Designing an antibody Fv against a Natrinema halobacterial output domain

This site asks a binder to handle three kinds of chemistry at close quarters: exposed hydrophobic side chains, scattered carboxylates and an arginine-rich loop. Covering the nonpolar surface risks stripping water from the charges beside it. The target is a halobacterial output domain-containing protein from Natrinema, and the binder is an antibody Fv.

Target sequence: MTRHDGTSTANSPGDGSDSEPYTARYDWDGTDLPSSSIVRTVAAVTGMEPADMRPLYDVVDAEAVDRLFTRTRGRARPERLSFRFEDCDVTVHGDGRVVVAV

Starting Fv: VH: QVQLVQSGAEVKKPGASVKVSCKASGYTFTNDFINWVRQATGQGLEWMGWMILDDDSIGYAQKFQGRVTMTRNTSISTAYMELSSLRSEDTAVYYCARILFLFINDSGDDIGVWGQGTTVTVSS VL: QSVLTQPPSVSAAPGQKVTISCSGSSSNIGWFFVYWYQQLPGTAPKLLIYSNNKRPSGIPDRFSGSKSGTSATLGITGLQTGDEADYYCGTVDGSDGLNGVFGGGTKLTVL

Backbone model:
């Protein structure tokens, strides 16, 4: 996680916990890949070392996610894709945001 | 839980078009990928394309490019597949399915949901 | 035709075990998750195995999946007459875009 954009659209519904959603921004048109970006962002939120985390491919097809957002070939990217990973709600946005809520 | 309910059987003449609807219910906050798959009598499953209900992302199988159009009405959680210039070999059962080829759902219970199928018969 | 190859049929007696193979390439089975579907006569397909080796809720553990290299295998133990069906593997092929692909299907007969 390298930055937050601080938008209200990045927040998760409140449940009374101390945590707020993290938002990190990446560049799918550059060298960033959704798969590594997800792991980095969740690691930052949870405080886990990536080596101690479950492999991302246990919950999503990482190669498919990477191709969906970075190899568009004239089709629009999905607006968002959501799933659970490491007891977090993860949302990957077509505009480059990765939003993680505990 | 997600259910996919399709429109009823269709009988068409060669050269016509058919439009099949697929209504999703039990919608959750996870993304829905709707795939269209057909199966001629005594034949295997043939993938036609996929669509994300939340946006305009669509991928068509090359075989159907130019004849197939997939659309949606998000307000009623309904996807549509239209196949034009019908031929007798297009006679098949057409399924919509929530196939997670690209992703897995974290629950496991929401994946692999198929509609009941829509029989399309093309005869002169 | 199908880029994924399955045997057209297999058979075994009740109580026995069978395996059903699915052969592909690096651009499909090698890169992507494999799924298995059961289609009972006259019905829509039903998901048996997702993400190579995981079972949805309600699928008994006598159904198993595995993947090695560019091949995948569905295993069924304790075979029952109700297992008589067509079985399909499915995955993504990434050689040109992202396309769903299915094997040609395997008819299981329980003798």
């Amino acid at each position: 996680m390298t930055r937050h954009d601080g938008t209200s659209t990045a927040n998760s519904p409140g449940d009374g916990s101390d945590s707020e959603p993290y938002t990190a921004r990446y560049d799918w048109d550059g060298t960033d890949l959704p798969s590594s970006s997800i792991v980095r962002t969740v690691a930052a939120v949870t405080g886990m070392e990536p080596a101690d985390m479950r492999p991302l491919y246990d919950v999503v097809d990482a190669e498919a996610v990477d191709r969906l957002f970075t190899r568009t070939r004239g089709r629009a990217r999905p607006e968002r894709l959501s799933f659970r990973f490491e007891d977090c709600d993860v949302t990957v946005h077509g505009d480059g945001r990765v939003v993680v809520a505990v | 839980q997600v259910q996919l309910v399709q429109s009823g059987a269709e009988v068409k003449k060669p050269g016509a078009s058919v439009k099949v609807s697929c209504k999703a219910s039990g919608y959750t906050f996870t993304n829905d990928f709707i795939n269209w798959v057909r199966q001629a009598t005594g034949q295997g499953l043939e993938w036609m394309g996929w669509m994300i209900l939340d946006d305009d992302s669509i991928g068509y199988a090359q075989k159907f490019q130019g004849r197939v159009t997939m659309t949606r009405n998000t307000s009623i959680s309904t996807a549509y597949m239209e196949l034009s210039s019908l031929r007798s070999e297009d006679t098949a059962v057409y399924y919509c399915a929530r196939i997670l080829f690209l992703f897995i759902n974290d629950s496991g219970d929401d994946i692999g949901v198929w509609g009941q199928g829509t029989t399309v018969t093309v005869s002169s | 035709q199908s880029v994924l190859t399955q045997p057209p049929s297999v058979s075994a007696a009740p109580g026995q075990k069978v395996t059903i193979s699915c052969s592909g390439s690096s651009s499909n089975i090698g890169w992507f998750f494999v799924y298995w579907y059961q289609q009972l006569p006259g019905t829509a397909p039903k998901l048996l195995i997702y993400s190579n080796n995981k079972r949805p809720s309600g699928i008994p553990d006598r159904f198993s999946g595995s993947k090695s290299g560019t091949s995948a295998t569905l295993g069924i133990t304790g075979l029952q007459t109700g297992d008589e069906a067509d079985y399909y593997c499915g995955t993504v092929d990434g050689s040109d875009g992202l396309n769903g692909v299915f094997g040609g299907g395997t008819k299981l007969t329980v003798l």

All structures and binding effects here are computed, and none is measured. Numbering runs sequentially along each chain and follows no antibody scheme. Binder residues are marked VH or VL, and unmarked residues belong to the target. Each design is built on the best one so far, the incumbent, and compared with it.

1. VH I58F changes a CDR-H2 isoleucine that only grazes R75. The model expects binding to rise, and this becomes the incumbent. The phenylalanine makes equally little contact with R75, although VH F33 now rests against L68. Any benefit seems indirect, since the local contacts do not explain it.

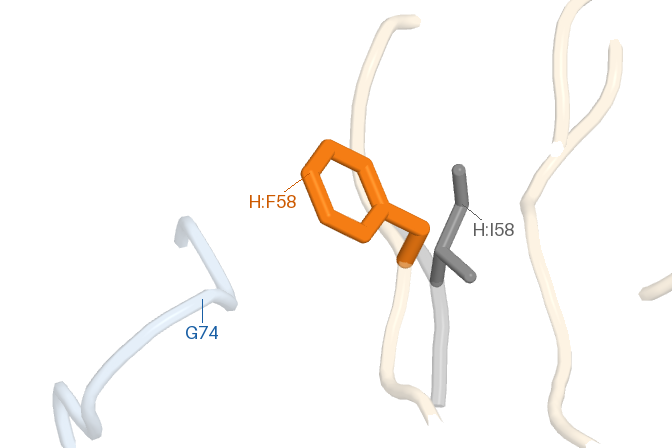
VH I58F near G74, with the old side chain gray, the new one orange and the target's residues blue. These views use one predicted model apiece and draw its polar contacts as dashes; some don't hold up in repeat predictions, and the text doesn't count them.

2. VL G97D replaces a CDR-L3 glycine in marginal contact with T72. Carrying it, the Fv is predicted to bind far better than the incumbent, so the mutation is kept. The aspartate lies against R75 and forms a salt bridge with it. Elsewhere, VH S57 meets P78 and VH F33 leaves L68. Pairing a carboxylate with this loop arginine is the likely source of the gain.

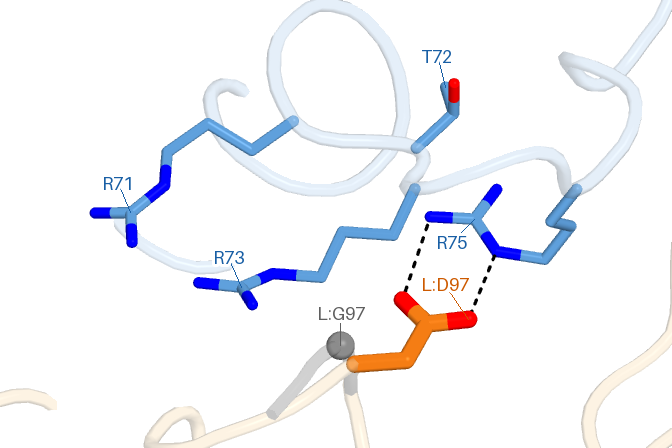
VL G97D with R71, T72, R73 and R75.

3. VH F58I restores isoleucine where the phenylalanine just brushes R75. With this applied, modelled binding stays about flat, and the incumbent keeps phenylalanine. The isoleucine is just as peripheral, while VH S57 gains a hydrogen bond to R75 and VH F33 loses L81. The ring's earlier advantage apparently depends on the background.

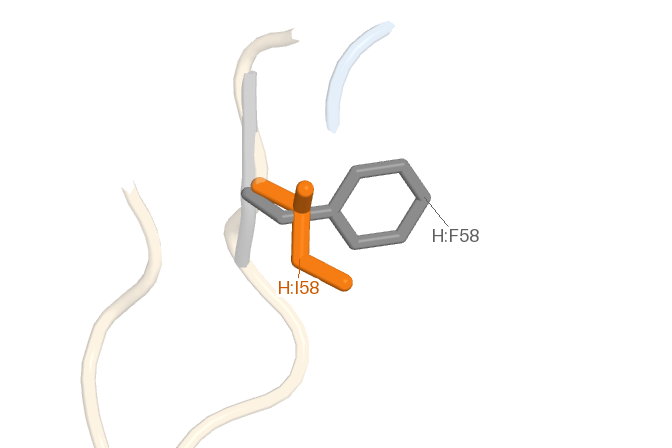
VH F58I, with no target residue near enough to draw.

4. VH F103I alters a CDR-H3 ring nestled against V60, V65, L81 and F83. The predicted change in binding is essentially none, and the incumbent stands. Isoleucine only skims V59, V60 and D61, VH L102 loses its backbone hydrogen bond with D61, and VH F33 regains L68. The contacts do not explain why so much packing can go at so little cost.

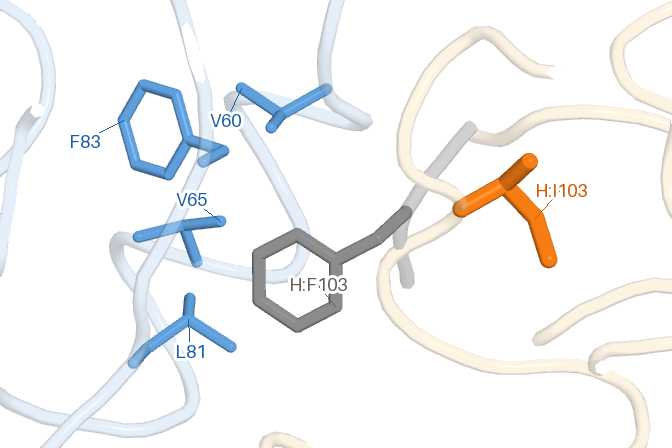
VH F103I with V60, V65, L81 and F83.

5. VH D55N/N105S comes with VL F33K/D96S. VH D55 contacts P78 and E79, hydrogen bonding to the latter's backbone, while VH N105 lightly touches V59, F83 and R84. VL F33 covers Y57, V60 and D61, and VL D96 forms a salt bridge with R73. With these mutations, engagement is expected to be severely impaired, and they are dropped. VH N55 bonds to the R80 backbone instead, neither serine holds a steady contact, and VL K33 gives up V60. Losing the R73 pairing and the aromatic cover probably matters, but no single mutation can be blamed.

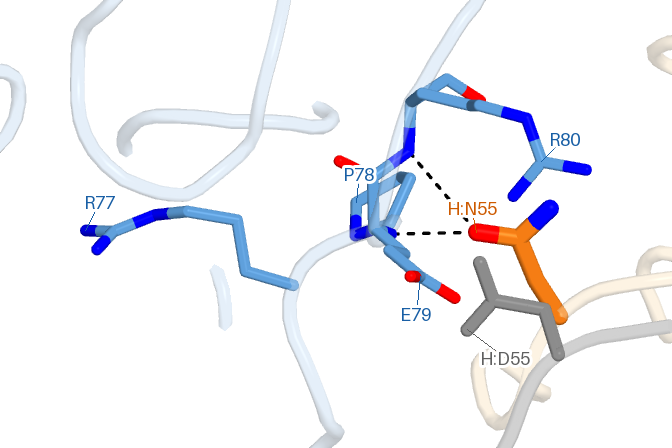
VH D55N with R77, P78, E79 and R80.

6. VH F58I/I99N comes with VL W31S/V92W. VH F58 grazes R75 and VL W31 leans on E63, whereas VH I99 and VL V92 have no stable target contact. The model expects binding to rise, and the whole set enters the incumbent. The new contacts are faint: VH I58 with R75, VL S31 with D61 and E63, VL W92 with A64, and nothing steady for VH N99. Around them, VH F33 gains L68 and VH F103 gains D58 and V59, while VH L102 releases D61 and A64 and VH D55 releases P78. This suggests a resettled interface, with the credit belonging to the set.

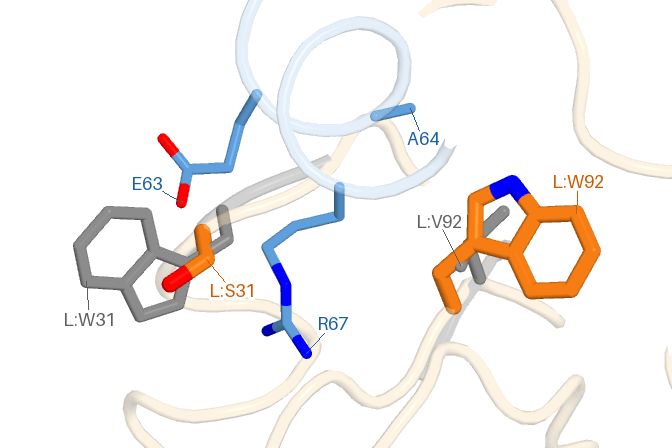
VL W31S/V92W with E63, A64 and R67.

7. VH N105I replaces a CDR-H3 asparagine that hydrogen bonds to the backbones of V59 and R84. Carrying it, the Fv is predicted to bind like the incumbent, which stays. Isoleucine keeps the main-chain bond to V59 and trades the R84 bond for packing against V59 and V60, perhaps an even exchange.

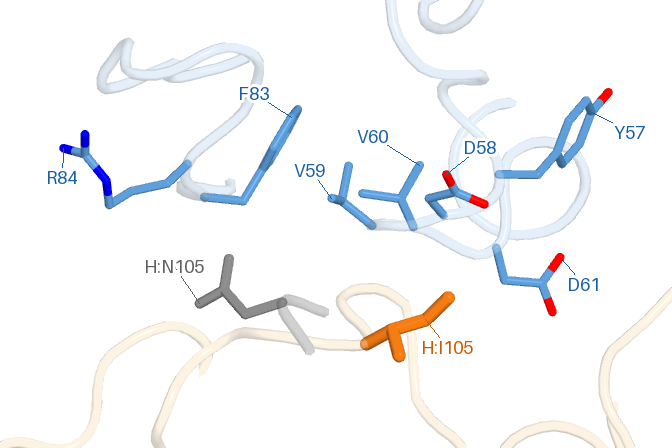
VH N105I with the Y57 to D61 stretch, F83 and R84.

8. VL D97S removes the carboxylate that sits against T72 and pairs with R75. If it is applied, computed binding goes down, so the aspartate stays. Serine makes only glancing contact with R67 and R73, and VL D96 loses its packing against R73. Both glycine and serine trail aspartate here, which supports the salt bridge as the reason.

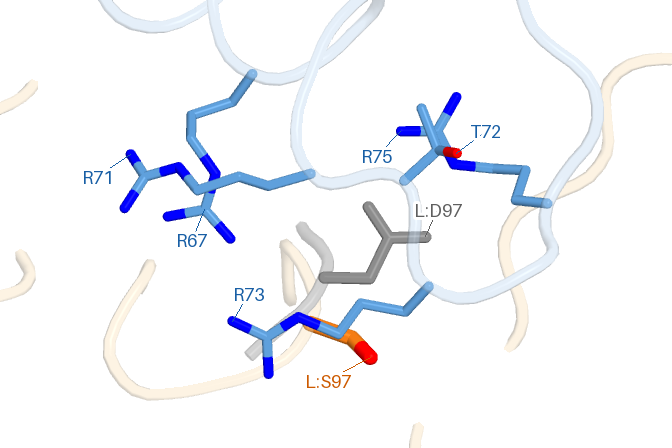
VL D97S with R67, R71, T72, R73 and R75.

9. VH N105S shortens the asparagine bonded to the V59 and R84 backbones. The prediction shows no real change in binding, and the incumbent remains. Serine rests against V59 and preserves that main-chain bond, while VH D54 loses its salt bridge to R80. A bond between backbones needs no particular side chain, which may explain why asparagine, isoleucine and serine all serve.

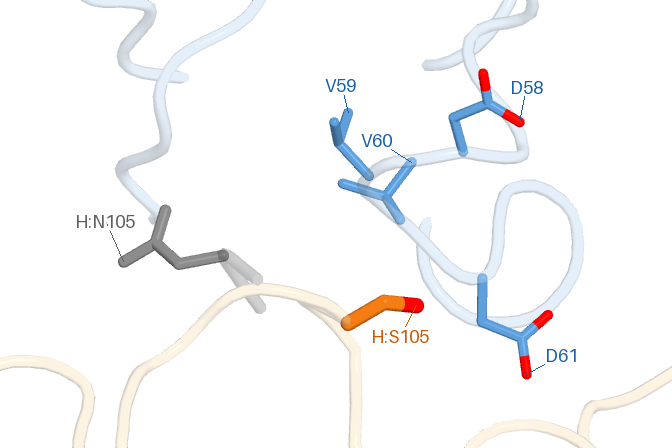
VH N105S with D58, V59, V60 and D61, the old binder overlaid on the new pose.

10. VH D56I removes a CDR-H2 carboxylate lying near the like-charged E79. If the Fv takes this on, engagement is expected to be preserved, and the incumbent is unchanged. Isoleucine contacts A76 and E79, but the bridge from VH D54 to R80 and some CDR-H3 packing disappear. Those losses may cancel any relief from repulsion.

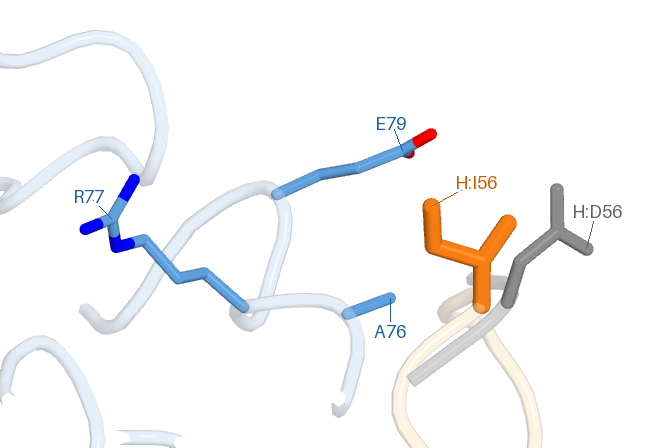
VH D56I with A76, R77 and E79.

11. VH G59W/F103W/N105Y comes with VL L98S. VH G59 hardly reaches R75, VH F103 lies along D58, V59 and V60, VH N105 bonds to V59 and R84, and VL L98 presses against R67 and L68. The model expects binding to fall sharply, and the set is discarded. All the new aromatics find packing, including VH W59 against L68 and R75. However, VL S98 offers only a hydrogen bond to R67, and VL D97 loses its R75 salt bridge. Disrupting CDR-L3 plausibly outweighs the added contacts, though the individual effects cannot be separated.

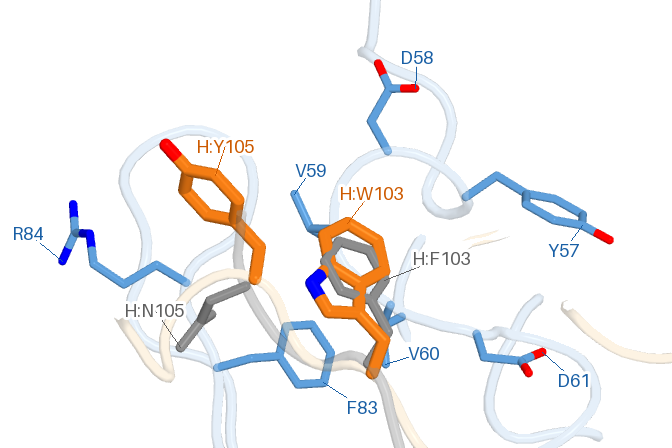
VH F103W/N105Y with the Y57 to D61 stretch, F83 and R84.

12. VH T30V/G59K comes with VL F32R/K54M. VH T30, VH G59 and VL K54 brush S82, R75 and D58 respectively, while VL F32 lies on the helix at E63, A64 and R67. This Fv is predicted to bind far worse than the incumbent and is set aside. VH V30 contacts S82, but VH K59 and VL M54 hold nothing steadily. VL R32 pairs with E63 at the price of losing A64 and approaching the positive R67, and VL F33 loses Y57 and its backbone bond to D61. Disturbance of CDR-L1 is a reasonable suspect, though it is not isolated.

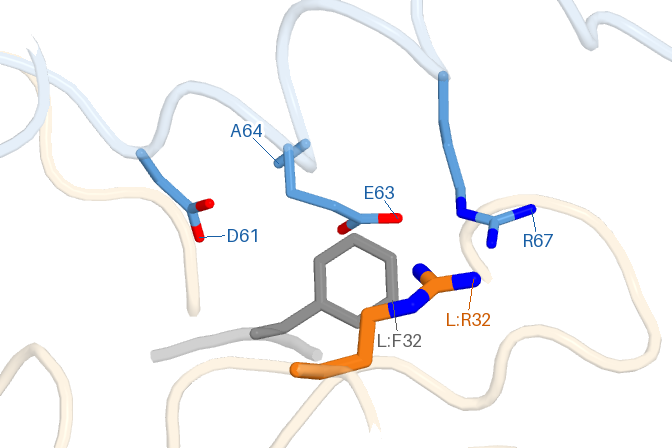
VL F32R with D61, E63, A64 and R67.

13. VH N31D changes a CDR-H1 amide that touches L81 and hydrogen bonds to the S82 backbone. With it applied, modelled binding goes down, so asparagine stays. Aspartate keeps L81 but loses the bond, and CDR-H3 loosens along D58 to V60. The likely reason is that an amide can donate a hydrogen bond to a backbone carbonyl and a carboxylate cannot.

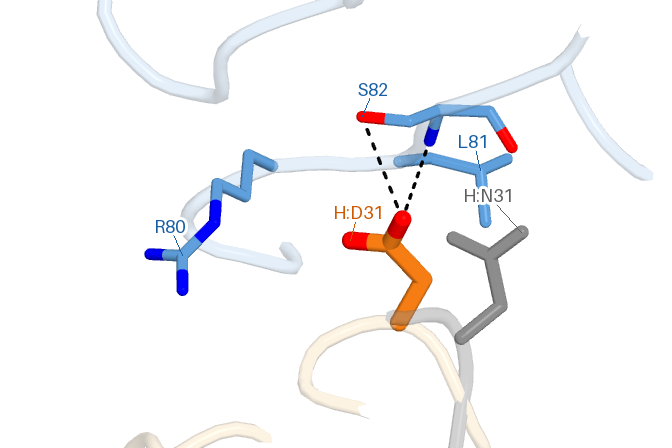
VH N31D with R80, L81 and S82.

14. VH D56F puts a ring in place of the aspartate near E79. The predicted effect on binding is negligible, and the incumbent holds. Phenylalanine scarcely reaches A76, VH D55 gains P78, and VL D96 loses packing against R73. Since isoleucine also changes little, the repulsion here is probably minor.

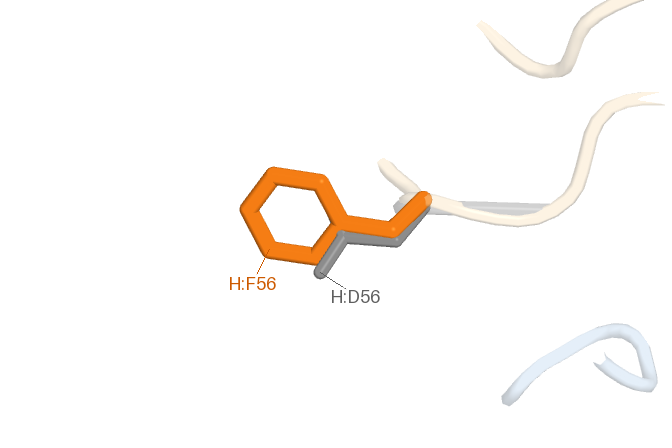
VH D56F, with no target residue within drawing distance.

15. VL F33Y adds a hydroxyl to the ring that covers Y57, V60 and D61, at a position with a backbone hydrogen bond to D61. Engagement is expected to be preserved, and the mutation is not adopted. Tyrosine keeps that bond and adds others to the Y57 and V60 backbones, but no longer packs against Y57. The new bonds may merely repay the cost of desolvating the hydroxyl.

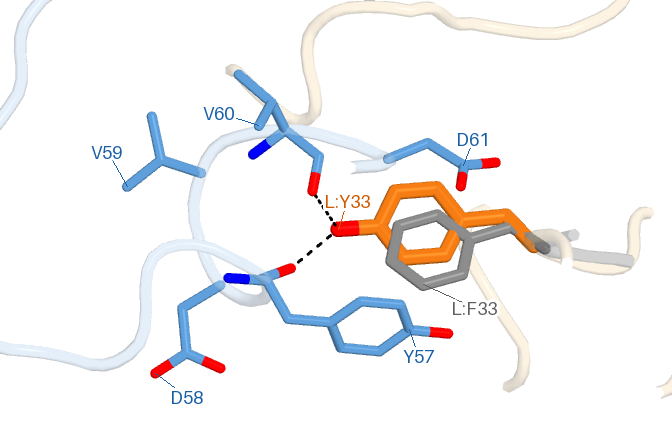
VL F33Y with Y57, D58, V59, V60 and D61.

The best overall is design 6, which is predicted to bind far better than the start and has a confidently modelled interface. It carries VH I99N and VL W31S/V92W/G97D, with VH position 58 back at isoleucine.

Final Fv: VH: QVQLVQSGAEVKKPGASVKVSCKASGYTFTNDFINWVRQATGQGLEWMGWMILDDDSIGYAQKFQGRVTMTRNTSISTAYMELSSLRSEDTAVYYCARNLFLFINDSGDDIGVWGQGTTVTVSS VL: QSVLTQPPSVSAAPGQKVTISCSGSSSNIGSFFVYWYQQLPGTAPKLLIYSNNKRPSGIPDRFSGSKSGTSATLGITGLQTGDEADYYCGTWDGSDDLNGVFGGGTKLTVL

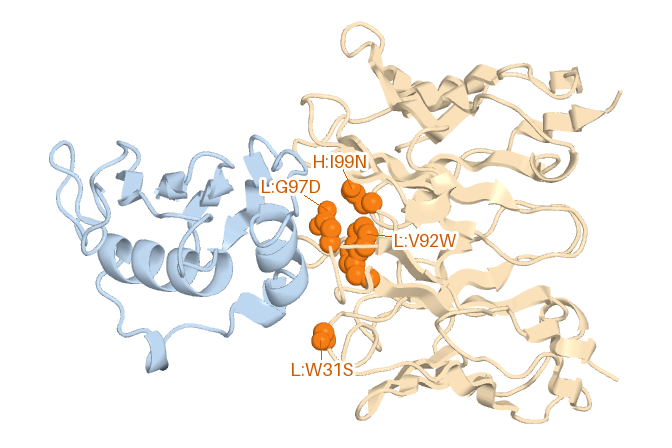
The final complex, with the target pale blue, the binder pale orange and side chains that differ from the start as orange spheres.

For this target, the predictions favor carboxylates in CDR-L3 facing the arginine loop. VL D97 against R75 has the clearest support, while VL D96 against R73 is tested only in combination. Acid is not favored everywhere, since VH position 31 does better with an amide that can bond to the S82 backbone.

The favored interface also has broad hydrophobic cover: VL F32 and VL F33 along Y57 to R67, VL L98, VH F33 and VH W50 around L68, and VH I104 against V60, L81 and F83. That assignment rests mainly on modelled contacts and combined mutations. There is room for tyrosine at VL 33, isoleucine at VH 103, isoleucine or serine at VH 105, and isoleucine or phenylalanine at VH 56, each without predicted gain. The predictions argue against removing the R75 pairing or the VH N31 amide and, less certainly, against making VL F32 or VL F33 cationic or shrinking VL L98 to a polar residue.